# Reading a minibinder interface, substitution by substitution

Target, a winged helix DNA-binding protein from Hyphomicrobiales: MENERSRSRETIGQIITNVARLWRRTANERLDRCGLSHAMAMPLLALWQLGREARQGAVAEQAGLEGPSLVRLIDLLVAEGLVARREDPSDRRAKIVSLTKEGEARMKTINAVLAELRHELVSLIGDEELETASAVLRRIQTELANKLGDG

Starting design, a 65-residue minibinder: SDDSEDEIFINLLIFHDFLLYLKEILLKRFKRENPGASEEEIKAFEEYLNKEMRKAMRDTLRSYQ

The predicted pose of the binder on its target:
Amino acid sequence: MENERSRSRETIGQIITNVARLWRRTANERLDRCGLSHAMAMPLLALWQLGREARQGAVAEQAGLEGPSLVRLIDLLVAEGLVARREDPSDRRAKIVSLTKEGEARMKTINAVLAELRHELVSLIGDEELETASAVLRRIQTELANKLGDG
Amino acid sequence: SDDSEDEIFINLLIFHDFLLYLKEILLKRFKRENPGASEEEIKAFEEYLNKEMRKAMRDTLRSYQ
Repeated sequence: MENERSRSRETIGQIITNVARLWRRTANERLDRCGLSHAMAMPLLALWQLGREARQGAVAEQAGLEGPSLVRLIDLLVAEGLVARREDPSDRRAKIVSLTKEGEARMKTINAVLAELRHELVSLIGDEELETASAVLRRIQTELANKLGDG
Repeated sequence: SDDSEDEIFINLLIFHDFLLYLKEILLKRFKRENPGASEEEIKAFEEYLNKEMRKAMRDTLRSYQ
């Protein structure tokens, strides 16, 4: 008993790693039909998170991109009809970027696919059990973050 | 490589889905625990959650760098 419990405790890291890998592979397989390069999708996701419209600089910050890289990706997204760009009438040096109806529909589809996958995976598991597992993983995350400092 | 960027992007999308679900839960709990909350107070809490979600996404992205 004690050896089995100790062995289970020692394998939690392997389980976490495998679950993350398999979830990502499954999600990627389902999203394969979306037709976006993942580099193009980063500013699209950032726009979604910022409320579907934002100053170009805010999108760059949210997407973790340098200005010139963002400009290139926004140009591609505009060419694909997923984003629109215009001058900010209150500050002519600033650009405002927004999701088009097609861009918004694309993000809604992506989010729905991932929500469906999550639902399928967790619907077989009780809410209490999931909340307990989540609390355990958050404790591990916190302890790892503490060991790394502020990072 | 494009493969590495694909992995990061998929991880961020999965994490974003989790954060949206968590926001829904926390907003429902806030309304239940604060039945007298005004619409303005509810909107303020939702905006607080949105801000925390954006921060969490940036922090997660940074962890890949």

The site is mostly helical. Binder helix 1 lies against a mix of hydrophobic and polar target residues, including W23, R24, H38, M42, L45, L114 and R118, while helix 2 meets the target around Q49 and Q62. All structures and binding outcomes here are computed, not measured.

## Along the two binder helices

Q: Binder H16, on helix 1, rests on target L45. R54, on helix 2, touches target Q49 and L50 and makes a backbone hydrogen bond with Q62. Is H16L+R54N an upgrade over the starting design?

A: No, it's a predicted downgrade. The variant cannot be placed reliably on the target, and either substitution could be responsible.

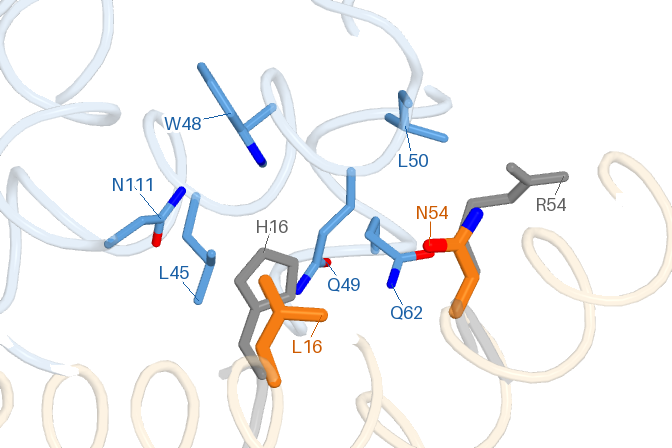
H16L+R54N is overlaid on the earlier pose near target L45, Q49 and Q62, with old side chains gray, new ones orange and target residues blue. In every panel, a dashed line is a polar contact in that particular model; the description keeps to bonds found in a majority of the models.

Q: On helix 1, I14 touches target W23, R24 and A27, while D17 meets target L114 and forms a salt bridge with R118. Could I14M+D17F weaken the interaction?

A: Yes, it is expected to, and the binding pose is uncertain. Losing the charge pair may matter, though this variant cannot separate the substitutions.

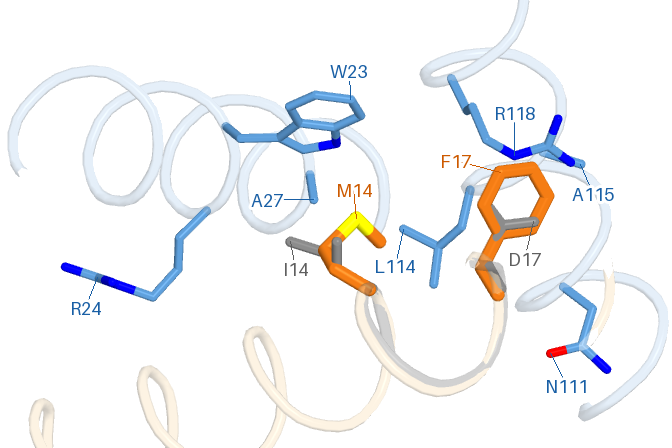
I14M+D17F is overlaid on the earlier pose near target W23 and R118.

Q: E7, early in helix 1, lies against target R24. Would E7L disrupt binding?

A: Yes, predicted binding suffers. No dependable pose emerges, but a negative glutamate plausibly suits the positive arginine better than leucine does.

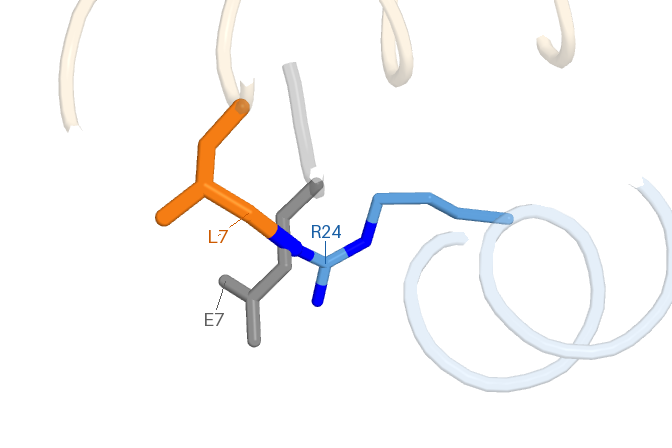
E7L is shown beside target R24.

Q: F9, on helix 1, nestles against target H38, A41 and M42. Is F9L an upgrade?

A: No, it's a computed downgrade, without a clear pose. Leucine is still hydrophobic, but may not fill the space that the broad aromatic ring covers.

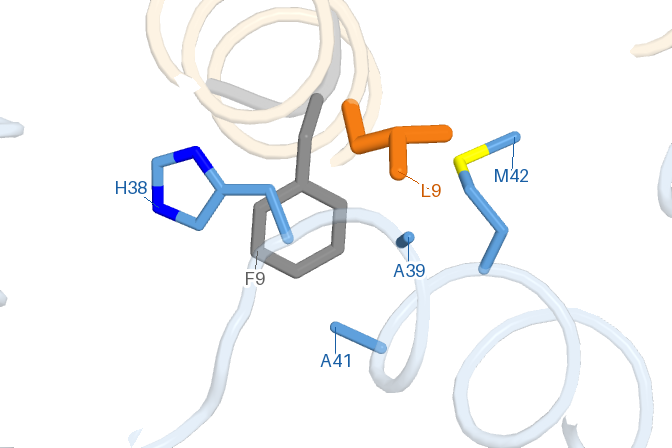
F9L is overlaid on the earlier pose near target H38, A41 and M42.

Q: Could D17W, replacing the binder aspartate that meets target L114 and R118, weaken the interaction?

A: Yes, weaker binding is predicted. The placement is unreliable, but tryptophan cannot make the salt bridge and may be too bulky here.

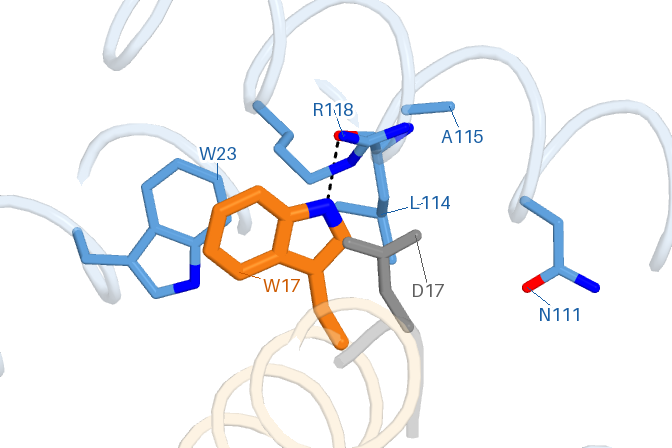
D17W is shown with target L114, A115 and R118.

Q: N11, on helix 1, only grazes target R24. Would N11D disrupt binding?

A: No, it enhances predicted binding. D11 settles against target R24 and forms a salt bridge, probably helping by adding a complementary charge with little change in shape. N11D is carried forward into the best design so far.

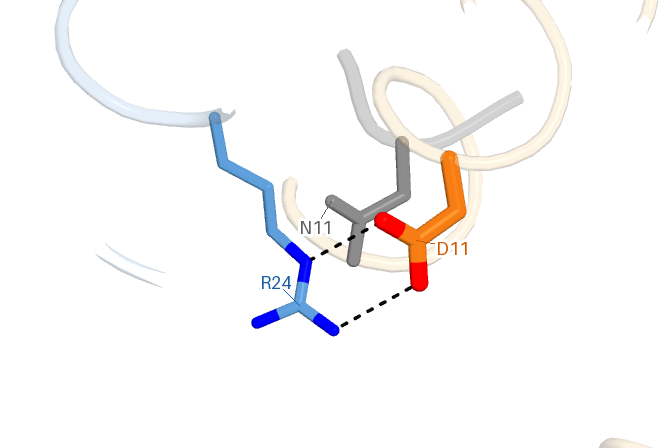
N11D is shown beside target R24.

Q: On helix 2, R54 contacts target Q49, L50 and Q62, and R58 hydrogen-bonds to that same Q62. Is R54F+R58S an upgrade over the best design so far?

A: No, it's a modelled downgrade with no trustworthy pose. Long polar side chains may suit this glutamine-rich surface, though neither substitution is tested alone.

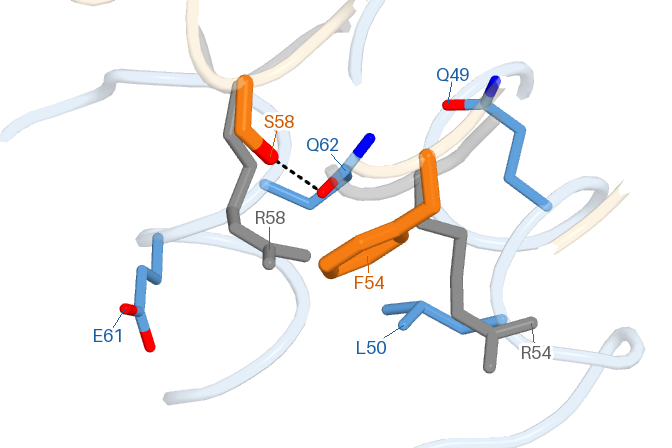
R54F+R58S is shown with target Q49, L50 and Q62.

Q: L61, late in helix 2, sits against target A63 and G64. Could L61V weaken the interaction?

A: Unlikely; predicted binding stays similar. The shorter valine just brushes target Q62, A63 and G64, suggesting that close packing here adds little. The binder keeps L61.

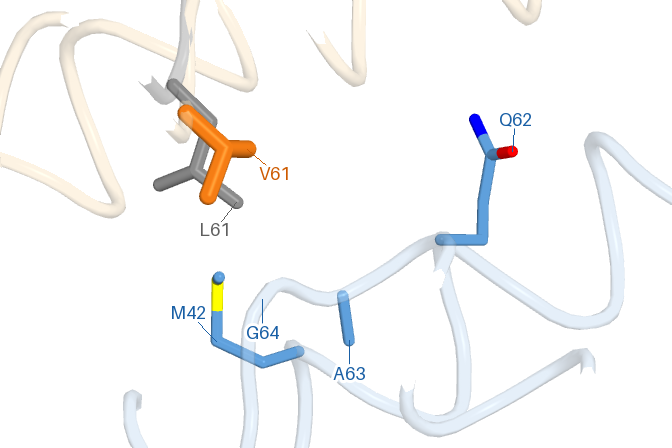
L61V is shown with target Q62, A63 and G64.

## The middle of helix 1

Q: Binder D17 still touches target L114 and pairs with R118. Would D17F alone disrupt binding?

A: Yes, predicted binding is severely disrupted, and the pose is unresolved. A nonpolar ring offers the arginine no countercharge, which likely contributes.

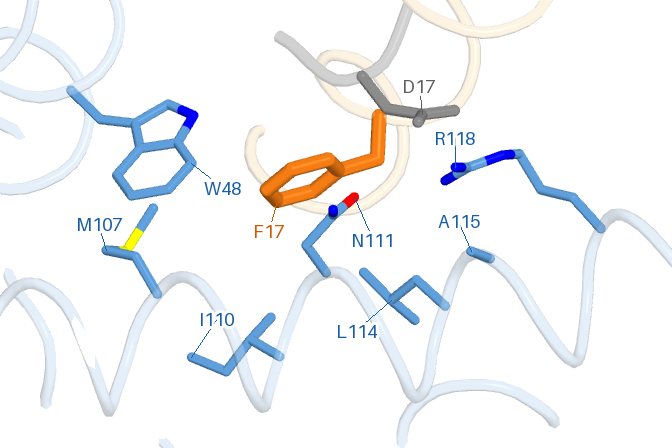
D17F is shown with target N111, L114 and R118.

Q: Binder H16 leans on target L45. Is H16I an upgrade?

A: No, it's a large predicted downgrade, with no convincing placement. A hydrophobic neighbor does not guarantee that a hydrophobic replacement fits. Histidine's flat, polar ring may better suit a spot that also borders target Q49 and N111.

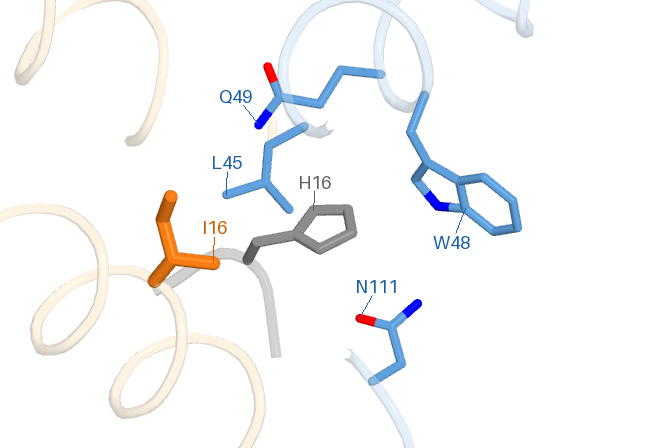
H16I is shown with target L45, Q49 and N111.

Q: L20, a turn further along helix 1, touches target N111. Could L20A weaken the interaction?

A: Unlikely; it is expected to stay similar. Alanine makes no lasting contact with the target, so the leucine's contact seems dispensable. The substitution is not kept.

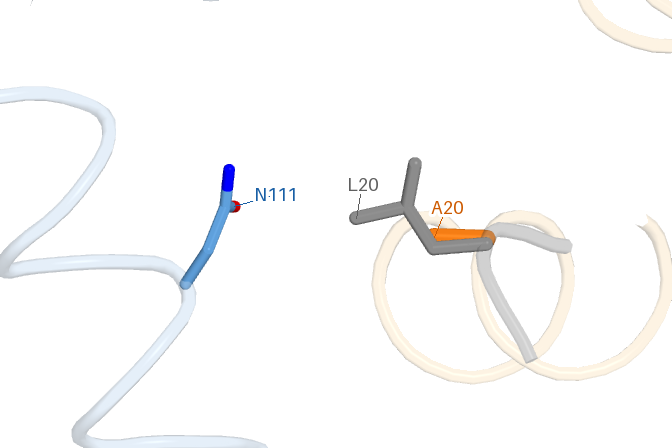
L20A is shown beside target N111.

Q: Binder H16 meets target L45, and its neighbor D17 meets target L114 and R118. Would H16M+D17V disrupt binding?

A: Yes, computed binding drops sharply, and no reliable pose appears. The shares of blame are unknown, but the result fits the earlier losses when either polar residue becomes hydrophobic.

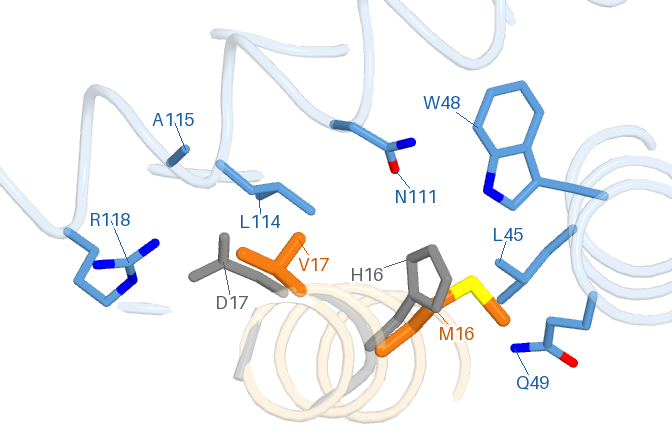
H16M+D17V is overlaid on the earlier pose near target L45, L114 and R118.

Q: Binder L13 lies against target L45, I110 and L114, and binder I14 now touches target W23. Is L13F+I14M an upgrade?

A: No, it's a predicted sideways move. F13 keeps those partners and adds target A41, M14 stays on target W23, and binder I10 loses target H38. These positions seem to tolerate this hydrophobic exchange, but neither substitution is carried forward.

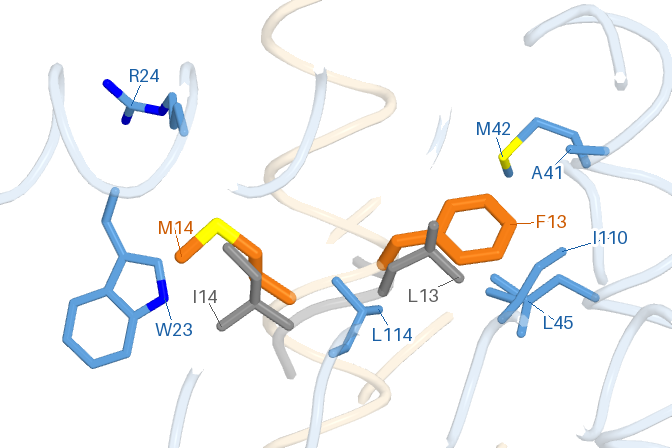
L13F+I14M is shown with target W23, A41, L45 and L114.

Q: With N11D now in place, could D17W, removing the aspartate beside target L114 and R118, weaken the interaction?

A: Yes, it is predicted to weaken it greatly, again leaving the pose in doubt. The added salt bridge to target R24 apparently cannot make up for replacing binder D17.

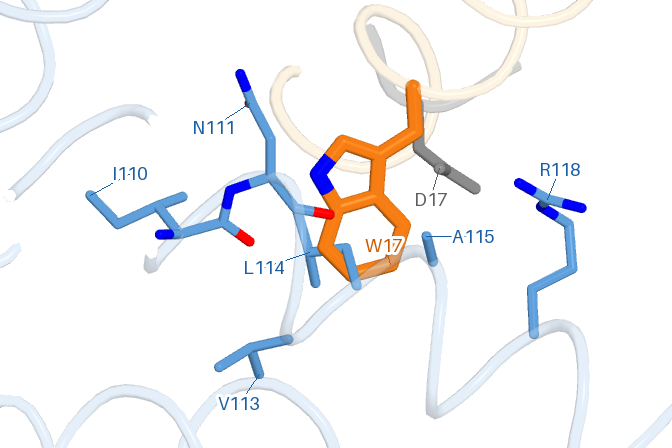
D17W is overlaid on the earlier pose near target L114 and R118.

## Helix 2 and the edges of the site

Q: M57, on helix 2, touches target Q49. Would M57F disrupt binding?

A: No, it greatly enhances predicted binding. F57 keeps target Q49 and also reaches M42 and L45, so the rigid ring probably covers this hydrophobic patch better than methionine. Elsewhere, binder R62 gains a salt bridge with target E61, while binder L13 loses target L45 and I110. M57F joins N11D in the best design so far.

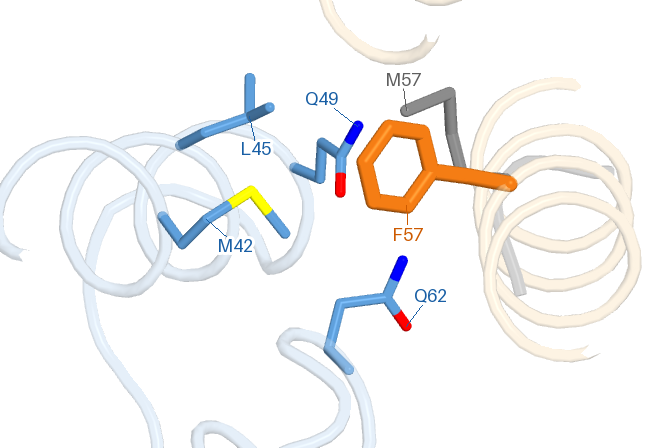
M57F is shown with target M42, L45 and Q49.

Q: Binder L61 still rests on target A63 and G64. Is L61V an upgrade with F57 nearby?

A: No, it's a computed sideways move. Valine again only skims target Q62, A63 and G64. Binder F9 trades target A41 for A39 and L65, binder L13 trades target L114 for M42, and binder R54 stops packing against target Q62. These shifts may cancel out, and L61 stays.

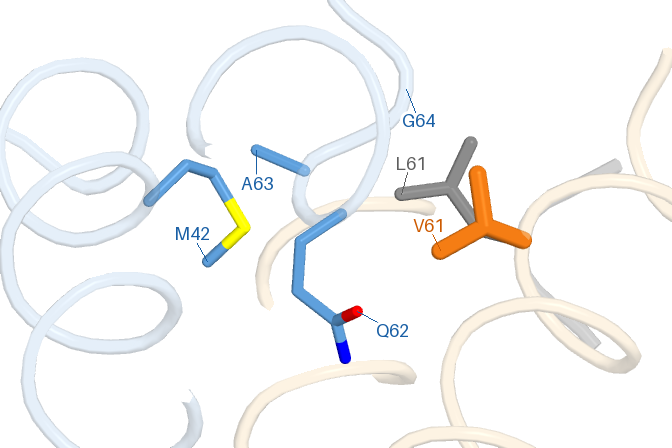
L61V is shown with target M42, Q62, A63 and G64.

Q: Back on helix 1, L20 contacts target N111. Could L20M weaken the interaction?

A: Unlikely; modelled binding stays similar. Methionine meets target W48 instead. As with alanine, this position seems to matter little, and the binder keeps L20.

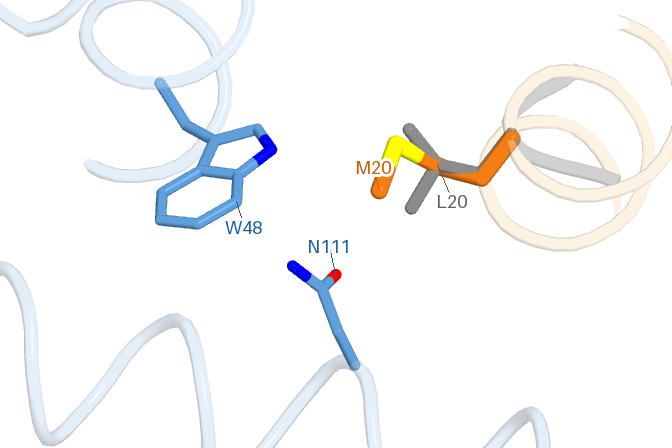
L20M is shown with target W48 and N111.

Q: F18, on helix 1, has no consistent target contact, while L61, on helix 2, touches target A63 and G64. Would F18W+L61V disrupt binding?

A: No, it enhances predicted binding. W18 reaches target W23, R118 and V122, and V61 keeps target A63. Binder F9 and R54 shift as they do with L61V alone, and binder L13 trades target L114 for A41. Since L61V alone makes little difference to the same design, the larger tryptophan ring is the likely source of the gain. Both substitutions are carried forward.

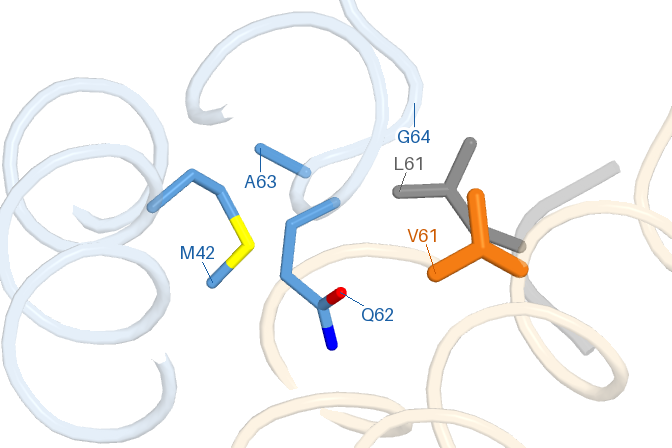
L61V is shown near target Q62, A63 and G64.

Q: D11, on helix 1, forms a salt bridge with target R24. Is the reversal D11N an upgrade?

A: No, it's a predicted sideways move. Asparagine hardly reaches the arginine, so the contacts don't explain why losing the bridge costs so little. It may matter less with F57 and W18 present. D11 stays.

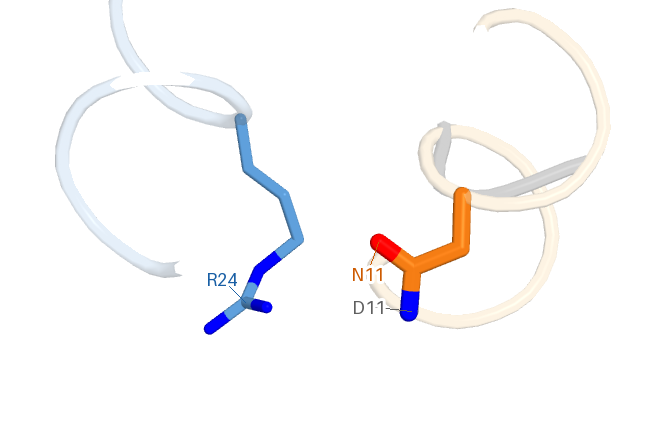
D11N is shown beside target R24.

## The whole interface

The best design overall carries N11D+F18W+M57F+L61V. It is predicted to bind far better than the start, with a confidently modelled interface.

Final sequence: SDDSEDEIFIDLLIFHDWLLYLKEILLKRFKRENPGASEEEIKAFEEYLNKEMRKAFRDTVRSYQ

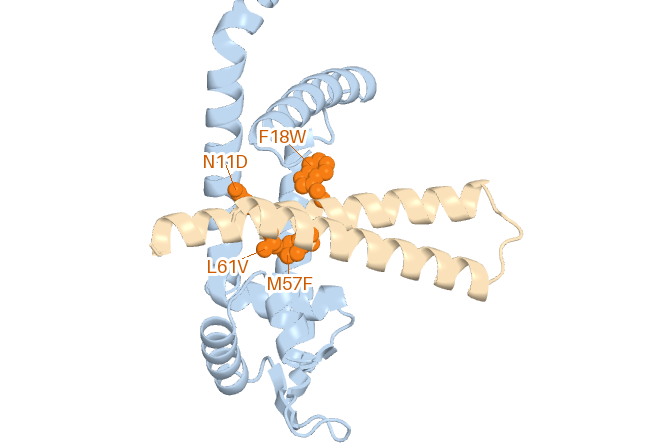
The final complex is shown with the target pale blue, the binder pale orange and side chains that differ from the start as orange spheres.

The predictions favor aromatic rings at particular binder positions: F57 against target L45 and Q49, F9 against target H38 and M42, and probably W18 against target W23, R118 and V122.

They also favor keeping polar residues in the middle of helix 1. Binder D17 pairs with target R118 and, in the final model, hydrogen-bonds to the backbone of target A115, while binder H16 hydrogen-bonds to target Q49 and N111. Acidic side chains suit target R24, with binder E7 preferred over leucine and D11 helping in some contexts. On helix 2, arginines at 54 and 58 are favored, at least as a pair.

Binder positions 20 and 61 look forgiving, and 13 and 14 accept the hydrophobic pair tried. The changes to avoid, by these predictions, are shrinking F9 to leucine, removing the charge at E7 and, above all, putting hydrophobic side chains in place of H16 or D17.